# Mutating a minibinder against C11orf68

The target is human UPF0696 protein C11orf68.

Target sequence: EDGFTAEHLAAEAMAADMDPWLVFDARTTPATELDAWLAKYPPSQVTRYGDPGSPNSEPVGWIAVYGQGYSPNSGDVQGLQAAWEALQTSGRPITPGTLRQLAITHHVLSGKWLMHLAPGFKLDHAWAGIARAVVEGQLQVAKVSPRAKEGGRQVICVYTDDFTDRLGVLEADSAIRAAGIKCLLTYKPDVYTYLGIYRANRWHLCPTLYESRFQLGGSARGSRVLDRANNVELT

Starting binder: DPEEVEELIEKLIELIRRALERARRLAEEGRVDEAKWLLSKARSIASSYAELTGDPELVREVMREAVEILREIAEKTGDPKAEEALKLAEEALKSVE

Folding the sequences together gives this model.
Amino acid sequence: EDGFTAEHLAAEAMAADMDPWLVFDARTTPATELDAWLAKYPPSQVTRYGDPGSPNSEPVGWIAVYGQGYSPNSGDVQGLQAAWEALQTSGRPITPGTLRQLAITHHVLSGKWLMHLAPGFKLDHAWAGIARAVVEGQLQVAKVSPRAKEGGRQVICVYTDDFTDRLGVLEADSAIRAAGIKCLLTYKPDVYTYLGIYRANRWHLCPTLYESRFQLGGSARGSRVLDRANNVELT
Amino acid sequence: DPEEVEELIEKLIELIRRALERARRLAEEGRVDEAKWLLSKARSIASSYAELTGDPELVREVMREAVEILREIAEKTGDPKAEEALKLAEEALKSVE
Repeated sequence: EDGFTAEHLAAEAMAADMDPWLVFDARTTPATELDAWLAKYPPSQVTRYGDPGSPNSEPVGWIAVYGQGYSPNSGDVQGLQAAWEALQTSGRPITPGTLRQLAITHHVLSGKWLMHLAPGFKLDHAWAGIARAVVEGQLQVAKVSPRAKEGGRQVICVYTDDFTDRLGVLEADSAIRAAGIKCLLTYKPDVYTYLGIYRANRWHLCPTLYESRFQLGGSARGSRVLDRANNVELT
Repeated sequence: DPEEVEELIEKLIELIRRALERARRLAEEGRVDEAKWLLSKARSIASSYAELTGDPELVREVMREAVEILREIAEKTGDPKAEEALKLAEEALKSVE
């Protein structure tokens, strides 16, 4: 069951990256149109391949919302990949610090909070809250997977522009919680994805940098965040 | 399960082929940054294959194809971004051959 699950999910995500996306772009679309767009394209009803009865007749890889301040910048991914090949043949130890330094050197600093939800009202409600937070400027960019035929969980990705900026990552977590999200969140830097490093890898690296758990009570944050690399609670 | 492994491998190879084809098409249109993005995806997928199978040769094949695509862009357009990308791709390939 666990043997190739991460690899299958990665392959499906890559296929989705190459198919068309449904995008609400706040840089070119008035915020007043957001509610109608959300009603037209709820992620629990947008199908991956355009099934009969769905709002889309064509394949959809991702449903995305871009905020007013969204500025795409992947960094020097080619240089990152080249340096990674050289490092693998150098004989030097490969550690989380190694990946962090590669990411800094090549300016591949983006990362994302991830949440997994079953199709239905809960998913659509969570997505609507995230999309509103993006358009209102509390978050920069988010995407959600469409519904697959198998009916498995869908993923919402909420991006941040610099995983080394801990405060910025924690602010994104807080904005997600303010939108009413109570599920487990995990944070993964994009550097791992660009290098093809998933959970099962020969260096025993953990691509999950942070975990966020909803916290009841008087906490202003609404969550406990654990730094997985150092096993330290940040909140 | 050997049949699930074989299906995954075939899927990874097909995704690489699609990414390379699309990158070449974008190269023909002069869309260098998008072509580079897809080449990076193809290489990322090939790395996953190498981890799965223990065989790095597909990564090298993808790197060779990337050099060819980038050379075509650089020759056709003279775009400094394409020339820089080609130089980096050639150096990376040389380091693993």

All structures and effects on binding described here are computed estimates, not measurements.

## Trial 1: Val5Lys + Ser47Tyr

The binder's Val5, in helix 1, rests against target Phe4, while its Ser47, in helix 2, only grazes target Glu85 and Leu195. What happens when they become lysine and tyrosine?

Prediction: The modelled interaction gets much stronger, and both mutations are kept. Tyr47 fits against target Gln81, Trp84, Glu85 and Leu195, hydrogen-bonding to Glu85 and the Gln81 backbone. Lys5 simply retains the Phe4 contact. The ring plausibly fills space that serine leaves empty, though neither mutation is tested alone.

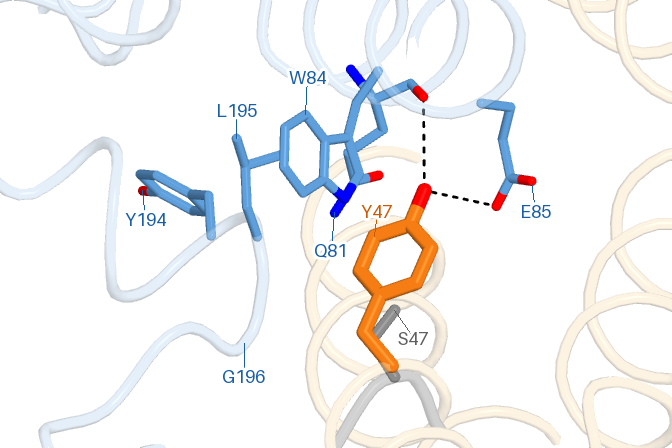
Ser47Tyr, with the old side chain gray, the new one orange, and target residues including Gln81, Trp84, Glu85 and Leu195 blue. Dashes in these pictures mark polar contacts in a single prediction; some don't hold up in repeat predictions, and the text doesn't count them.

## Trial 2: Leu8Thr + Leu88Gln

Binder Leu8 touches target Phe4, Glu7 and His8, and Leu88, in helix 4, meets target Gln78. How do polar replacements fare?

Prediction: Modelled binding hardly changes, so the running best stands. Thr8 keeps Glu7 and His8 but loses Phe4, and Gln88 only skims the target. New hydrogen bonds from binder Ser44 may offset the lost packing.

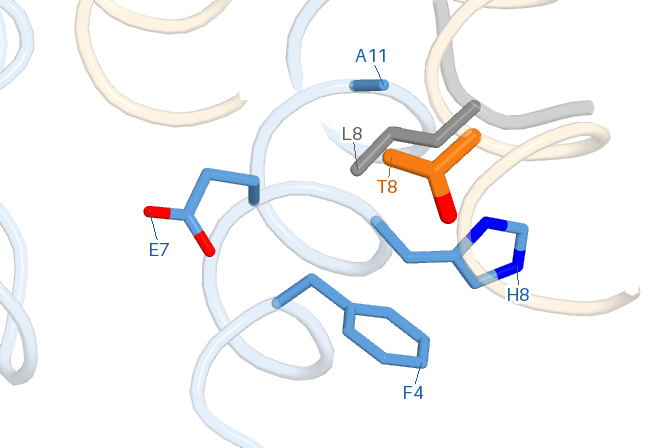
Leu8Thr beside target Phe4, Glu7, His8 and Ala11.

## Trial 3: Arg22Phe + Trp37Lys + Arg43Lys + Ser44His

In helix 1, Arg22 hydrogen-bonds to the backbone of target Met18. Along helix 2, Trp37, Arg43 and Ser44 contact target Asp17, Gln81 and Tyr194, respectively. What follows from replacing all four?

Prediction: This is a far poorer predicted binder, and it is dropped. The binder shifts on the target, His44 meets target Leu195, and the other three new side chains make only glancing contact. Losing several contacts, including a hydrogen bond that phenylalanine's ring cannot make, probably unsettles the fit.

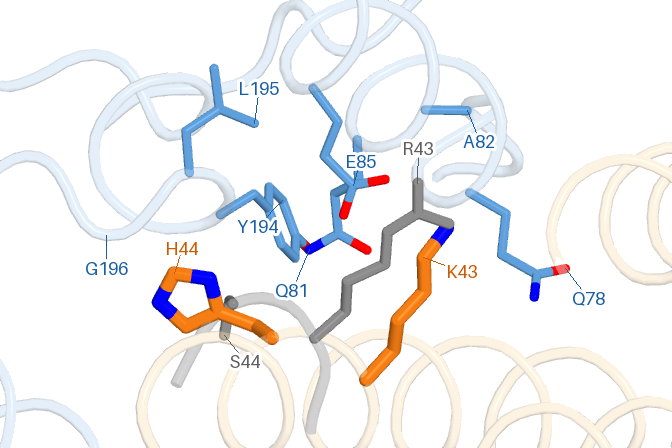
Ser44His and Arg43Lys near target Gln81, Glu85, Tyr194 and Leu195.

## Trial 4: Ser40Ile + Arg43Leu + Ser44Ile + Ser48Ile + Leu52Met

These all lie in binder helix 2. Ser40 and Arg43 contact target Gln81, Ser44 meets target Tyr194, Ser48 brushes target Gly196 and Tyr198, and Leu52 touches target Phe4. What does a more hydrophobic face do?

Prediction: The set is predicted to boost binding and joins the running best. Ile40 reaches target Val77, Ile44 spans Met14 and Tyr194, and Ile48 settles against Glu7, Gly196 and Tyr198. Leu43 keeps Gln81, and Met52 adds Glu7. The isoleucines likely bury nonpolar surface that serines cannot cover, although no single mutation can be credited.

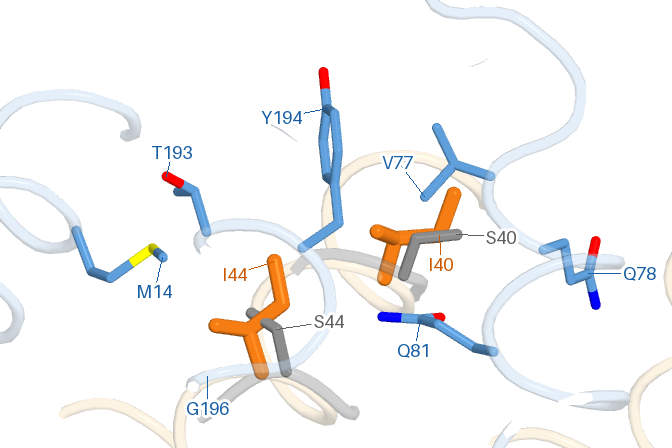
Ser44Ile and Ser40Ile with target Met14, Val77, Gln81 and Tyr194.

## Trial 5: Leu43Met

Binder Leu43 now lies against target Gln81. How does a longer, unbranched methionine compare?

Prediction: The modelled interaction gets slightly weaker, so leucine stays. Met43 makes only light contact with target Gln81 and Glu85, and binder Ala85 loses its backbone hydrogen bond to target Gln78. Looser local packing may explain the small decline.

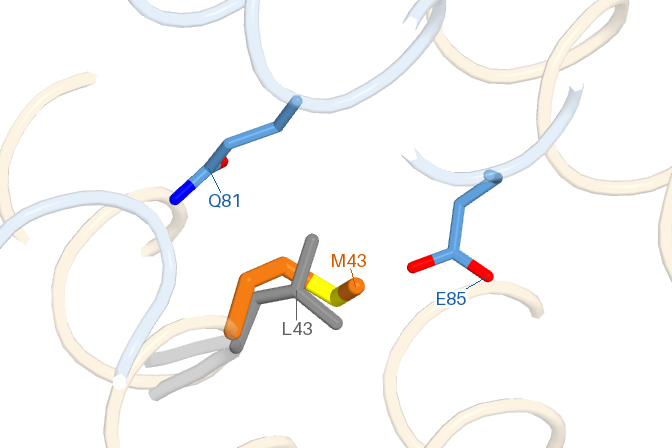
Leu43Met next to target Gln81 and Glu85.

## Trial 6: Leu43Arg + Ala85Lys

Binder Leu43 touches target Gln81, and the backbone of Ala85, in helix 4, hydrogen-bonds to target Gln78. What if both carry a positive charge?

Prediction: The result is a better predicted binder and becomes the running best. Arg43 keeps the Gln81 contact and forms a salt bridge with target Glu85. Lys85 retains the backbone bond and also leans on Gln78. Charge pairing, added packing or both could be responsible.

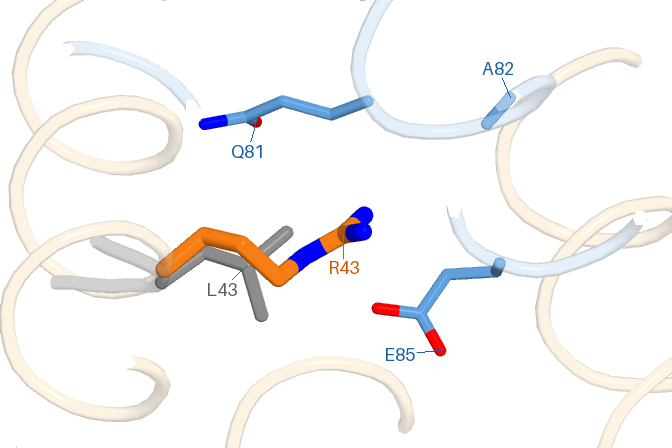
Leu43Arg with target Gln81, Ala82 and Glu85.

## Trial 7: Lys85Ala + Ala92Lys

Binder Lys85 engages target Gln78, while Ala92, farther along helix 4, sits against target Ala82. What comes of exchanging lysine and alanine?

Prediction: The exchange is predicted to diminish binding sharply and is discarded. Ala85 has no stable target contact, Lys92 still touches Ala82, and binder Met63 loses target Glu85. A long, charged side chain at 92 may fit poorly where the two helices approach closely.

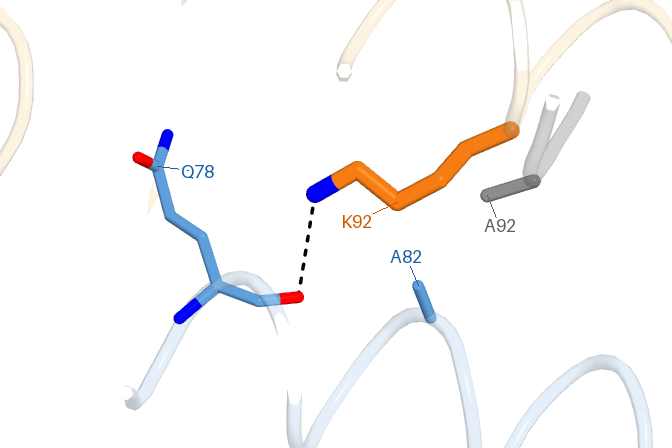
Ala92Lys near target Gln78 and Ala82.

## Trial 8: Lys85Ala + Ala92Val

Starting again with binder Lys85 on target Gln78 and binder Ala92 on target Ala82, what if alanine at 85 is paired with valine at 92?

Prediction: The modelled interaction gets weaker, and the running best is unchanged. Val92 contacts target Ala82 and Glu85, and Ala85 keeps the backbone bond to Gln78. Only position 92 differs from trial 7, so valine is less costly there than lysine, perhaps because it is smaller.

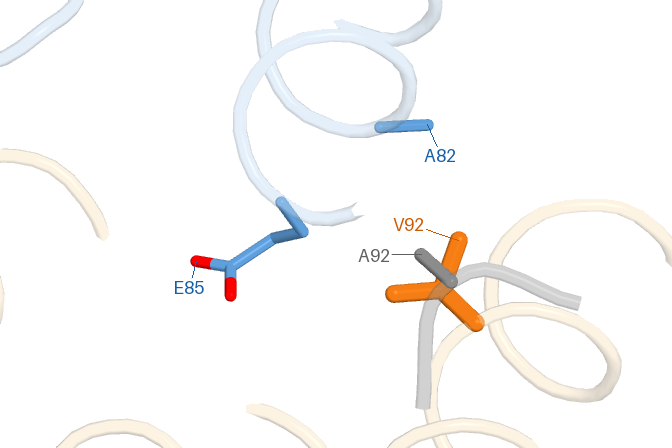
Ala92Val beside target Ala82 and Glu85.

## Trial 9: Leu26Lys + Arg31Asp + Ala66Ser + Lys85Ala + Leu88Lys

Leu26 in helix 1, Arg31 in a loop and Ala66 in helix 3 have no lasting target contact. Binder Lys85 touches target Gln78, and Leu88 covers target Gln78, Gly79 and Ala82. How does this combination fare?

Prediction: It is a slightly better predicted binder, and all five mutations carry forward. Lys88 forms a salt bridge with target Asp76 while still touching Gln78, and Ala85 keeps its backbone bond. The charge pair is a plausible, unisolated contributor. Because Lys85Ala is accommodated here, position 92 looks the likelier cause of the two preceding losses.

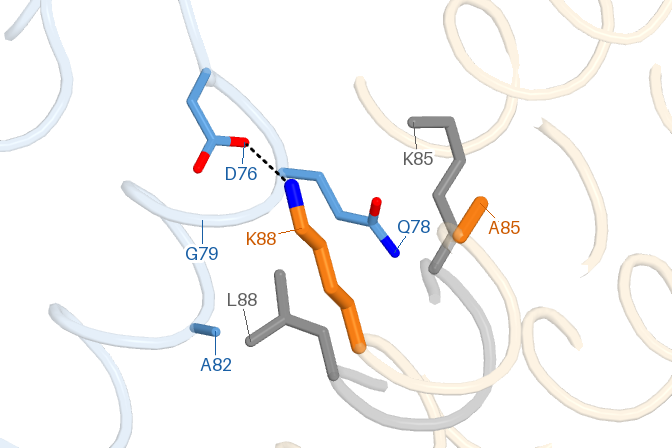
Leu88Lys and Lys85Ala with target Asp76, Gln78, Gly79 and Ala82.

## Trial 10: Ala19Met + Ala50Glu + Ser95Ala

Ala19, in helix 1, just reaches target Met18. Ala50 in helix 2 and Ser95 in helix 4 make no consistent contact. Does changing these peripheral positions matter?

Prediction: Expected binding stays about level, and none is kept. Met19 lies against target Met14 and Met18, Glu50 pairs with target Arg202, and Ala95 contacts target Ala86 and Thr89. Packing lost by binder Leu15, Leu38 and Lys41 may cancel these gains.

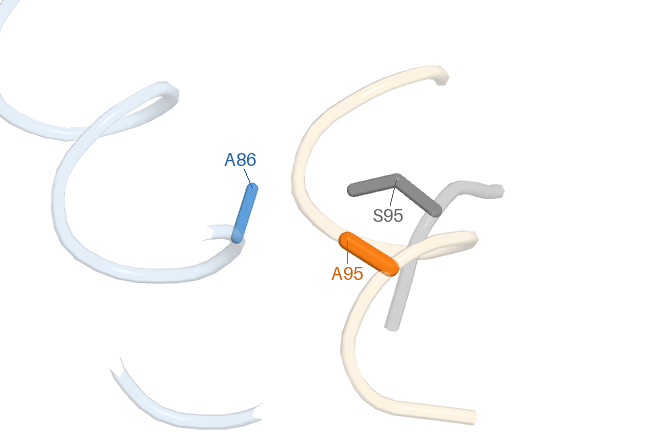
Ser95Ala beside target Ala86.

## Trial 11: Asp31Arg + Ser95Ala

Neither Asp31 nor Ser95 of the binder holds onto the target. What do a charge reversal and the removal of a hydroxyl do?

Prediction: The modelled interaction is essentially unchanged, and the running best remains. Neither new residue engages the target, suggesting that the Ala95 contacts in trial 10 depend on context.

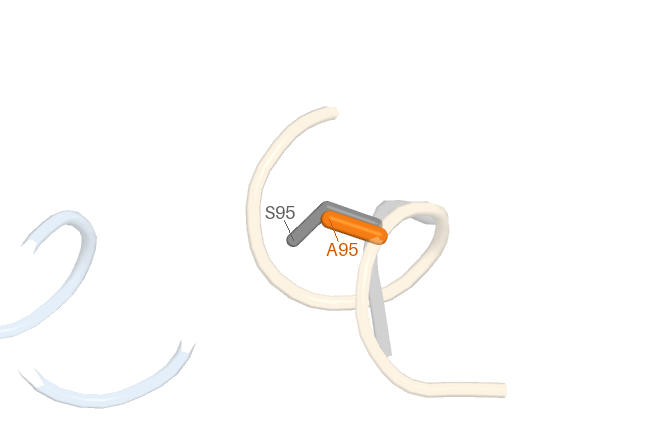
Ser95Ala, with no target residue near enough to draw.

## Trial 12: Met63Ile

Met63, in binder helix 3, rests on target Glu85. What difference does a branched isoleucine make?

Prediction: This is an about equally good predicted binder, and methionine stays. Ile63 touches the same glutamate, so either hydrophobic shape seems adequate.

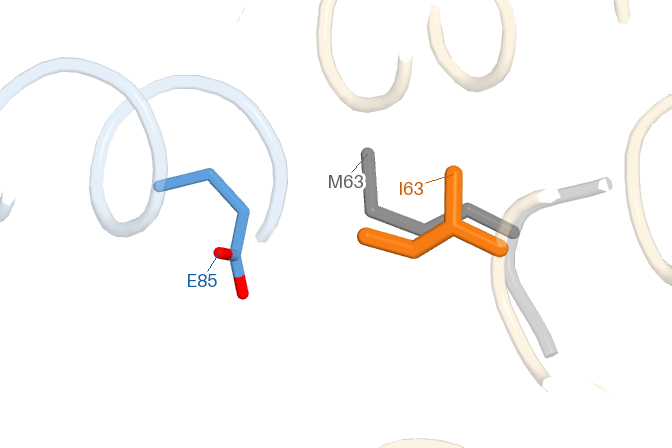
Met63Ile next to target Glu85.

## Trial 13: Asp31Arg + Ser66Thr

Binder Asp31 and Ser66 both lack a regular partner on the target. How do arginine and threonine compare?

Prediction: Computed binding barely moves, and the pair is left behind. Neither replacement finds a partner, which probably explains the indifference.

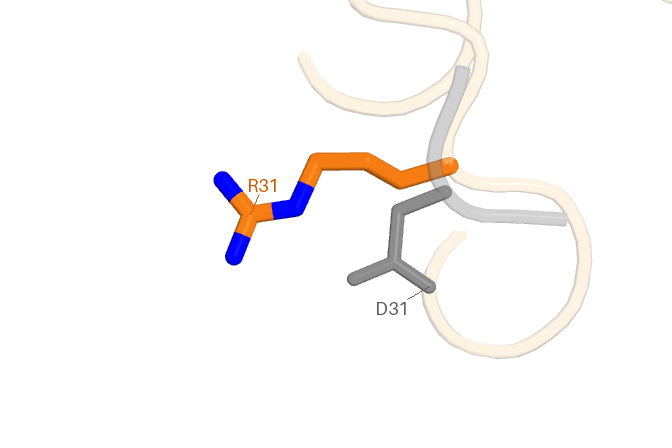
Asp31Arg, with no target residue within drawing range.

## Trial 14: Ala50Glu + Met63Ile

Binder Ala50 has no persistent target contact, whereas Met63 touches target Glu85. What happens when they change together?

Prediction: The modelled interaction is about as strong as before, so neither mutation is adopted. Glu50 again forms a salt bridge with target Arg202, and Ile63 keeps Glu85. Binder Glu51 already pairs with that arginine, so a second acid may add little.

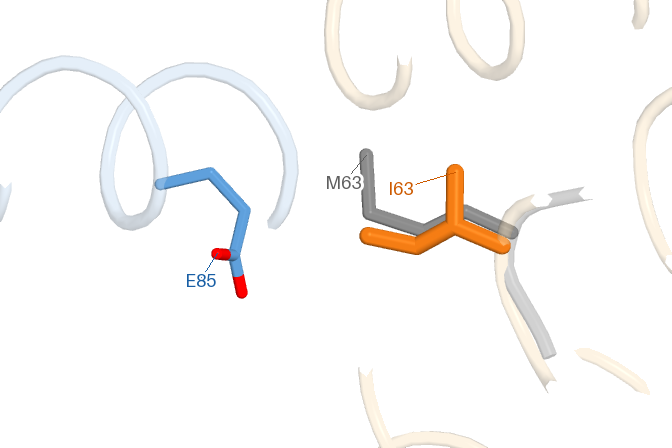
Met63Ile alongside target Glu85.

## What this target wants from a binder

The overall best design comes from trial 9 and is a far better predicted binder than the start. It carries Val5Lys + Leu26Lys + Arg31Asp + Ser40Ile + Ser44Ile + Ser47Tyr + Ser48Ile + Leu52Met + Ala66Ser + Leu88Lys.

Final binder: DPEEKEELIEKLIELIRRALERARRKAEEGDVDEAKWLLIKARIIAYIYAEMTGDPELVREVMRESVEILREIAEKTGDPKAEEALKKAEEALKSVE

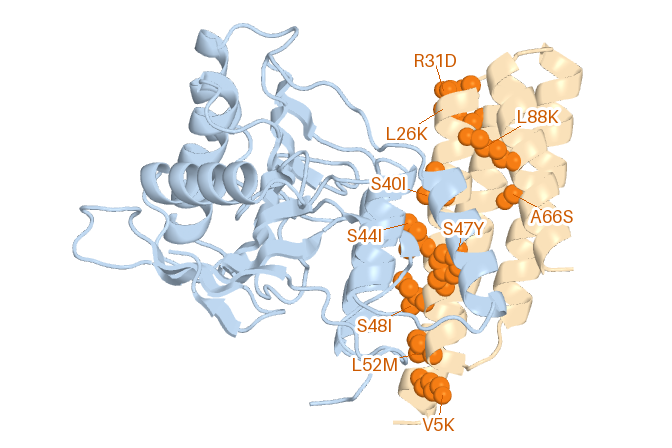
The final complex, with the target pale blue, the binder pale orange and side chains that differ from the start as orange spheres.

The predictions favor a largely hydrophobic face on binder helix 2: tyrosine at 47, packing and hydrogen-bonding around target Gln81, Trp84 and Glu85, with isoleucines at 40, 44 and 48 and methionine at 52. Helix 1 supports it through Leu15 and the Arg22 hydrogen bond to target Met18.

Around that face they favor complementary charges, with binder Lys41, Glu51 and Lys88 opposite target Asp17, Arg202 and Asp76. Arginine also suits position 43, against target Gln81, although its salt bridge is absent from the final model. Most of these preferences rest on grouped mutations or modelled contacts alone.

The predictions argue against enlarging binder Ala92, especially to lysine, and against the combined replacements at 22, 37, 43 and 44 in trial 3. Adding an acid at 50, or varying noncontacting positions such as 31 and 66, brings little expected gain in binding.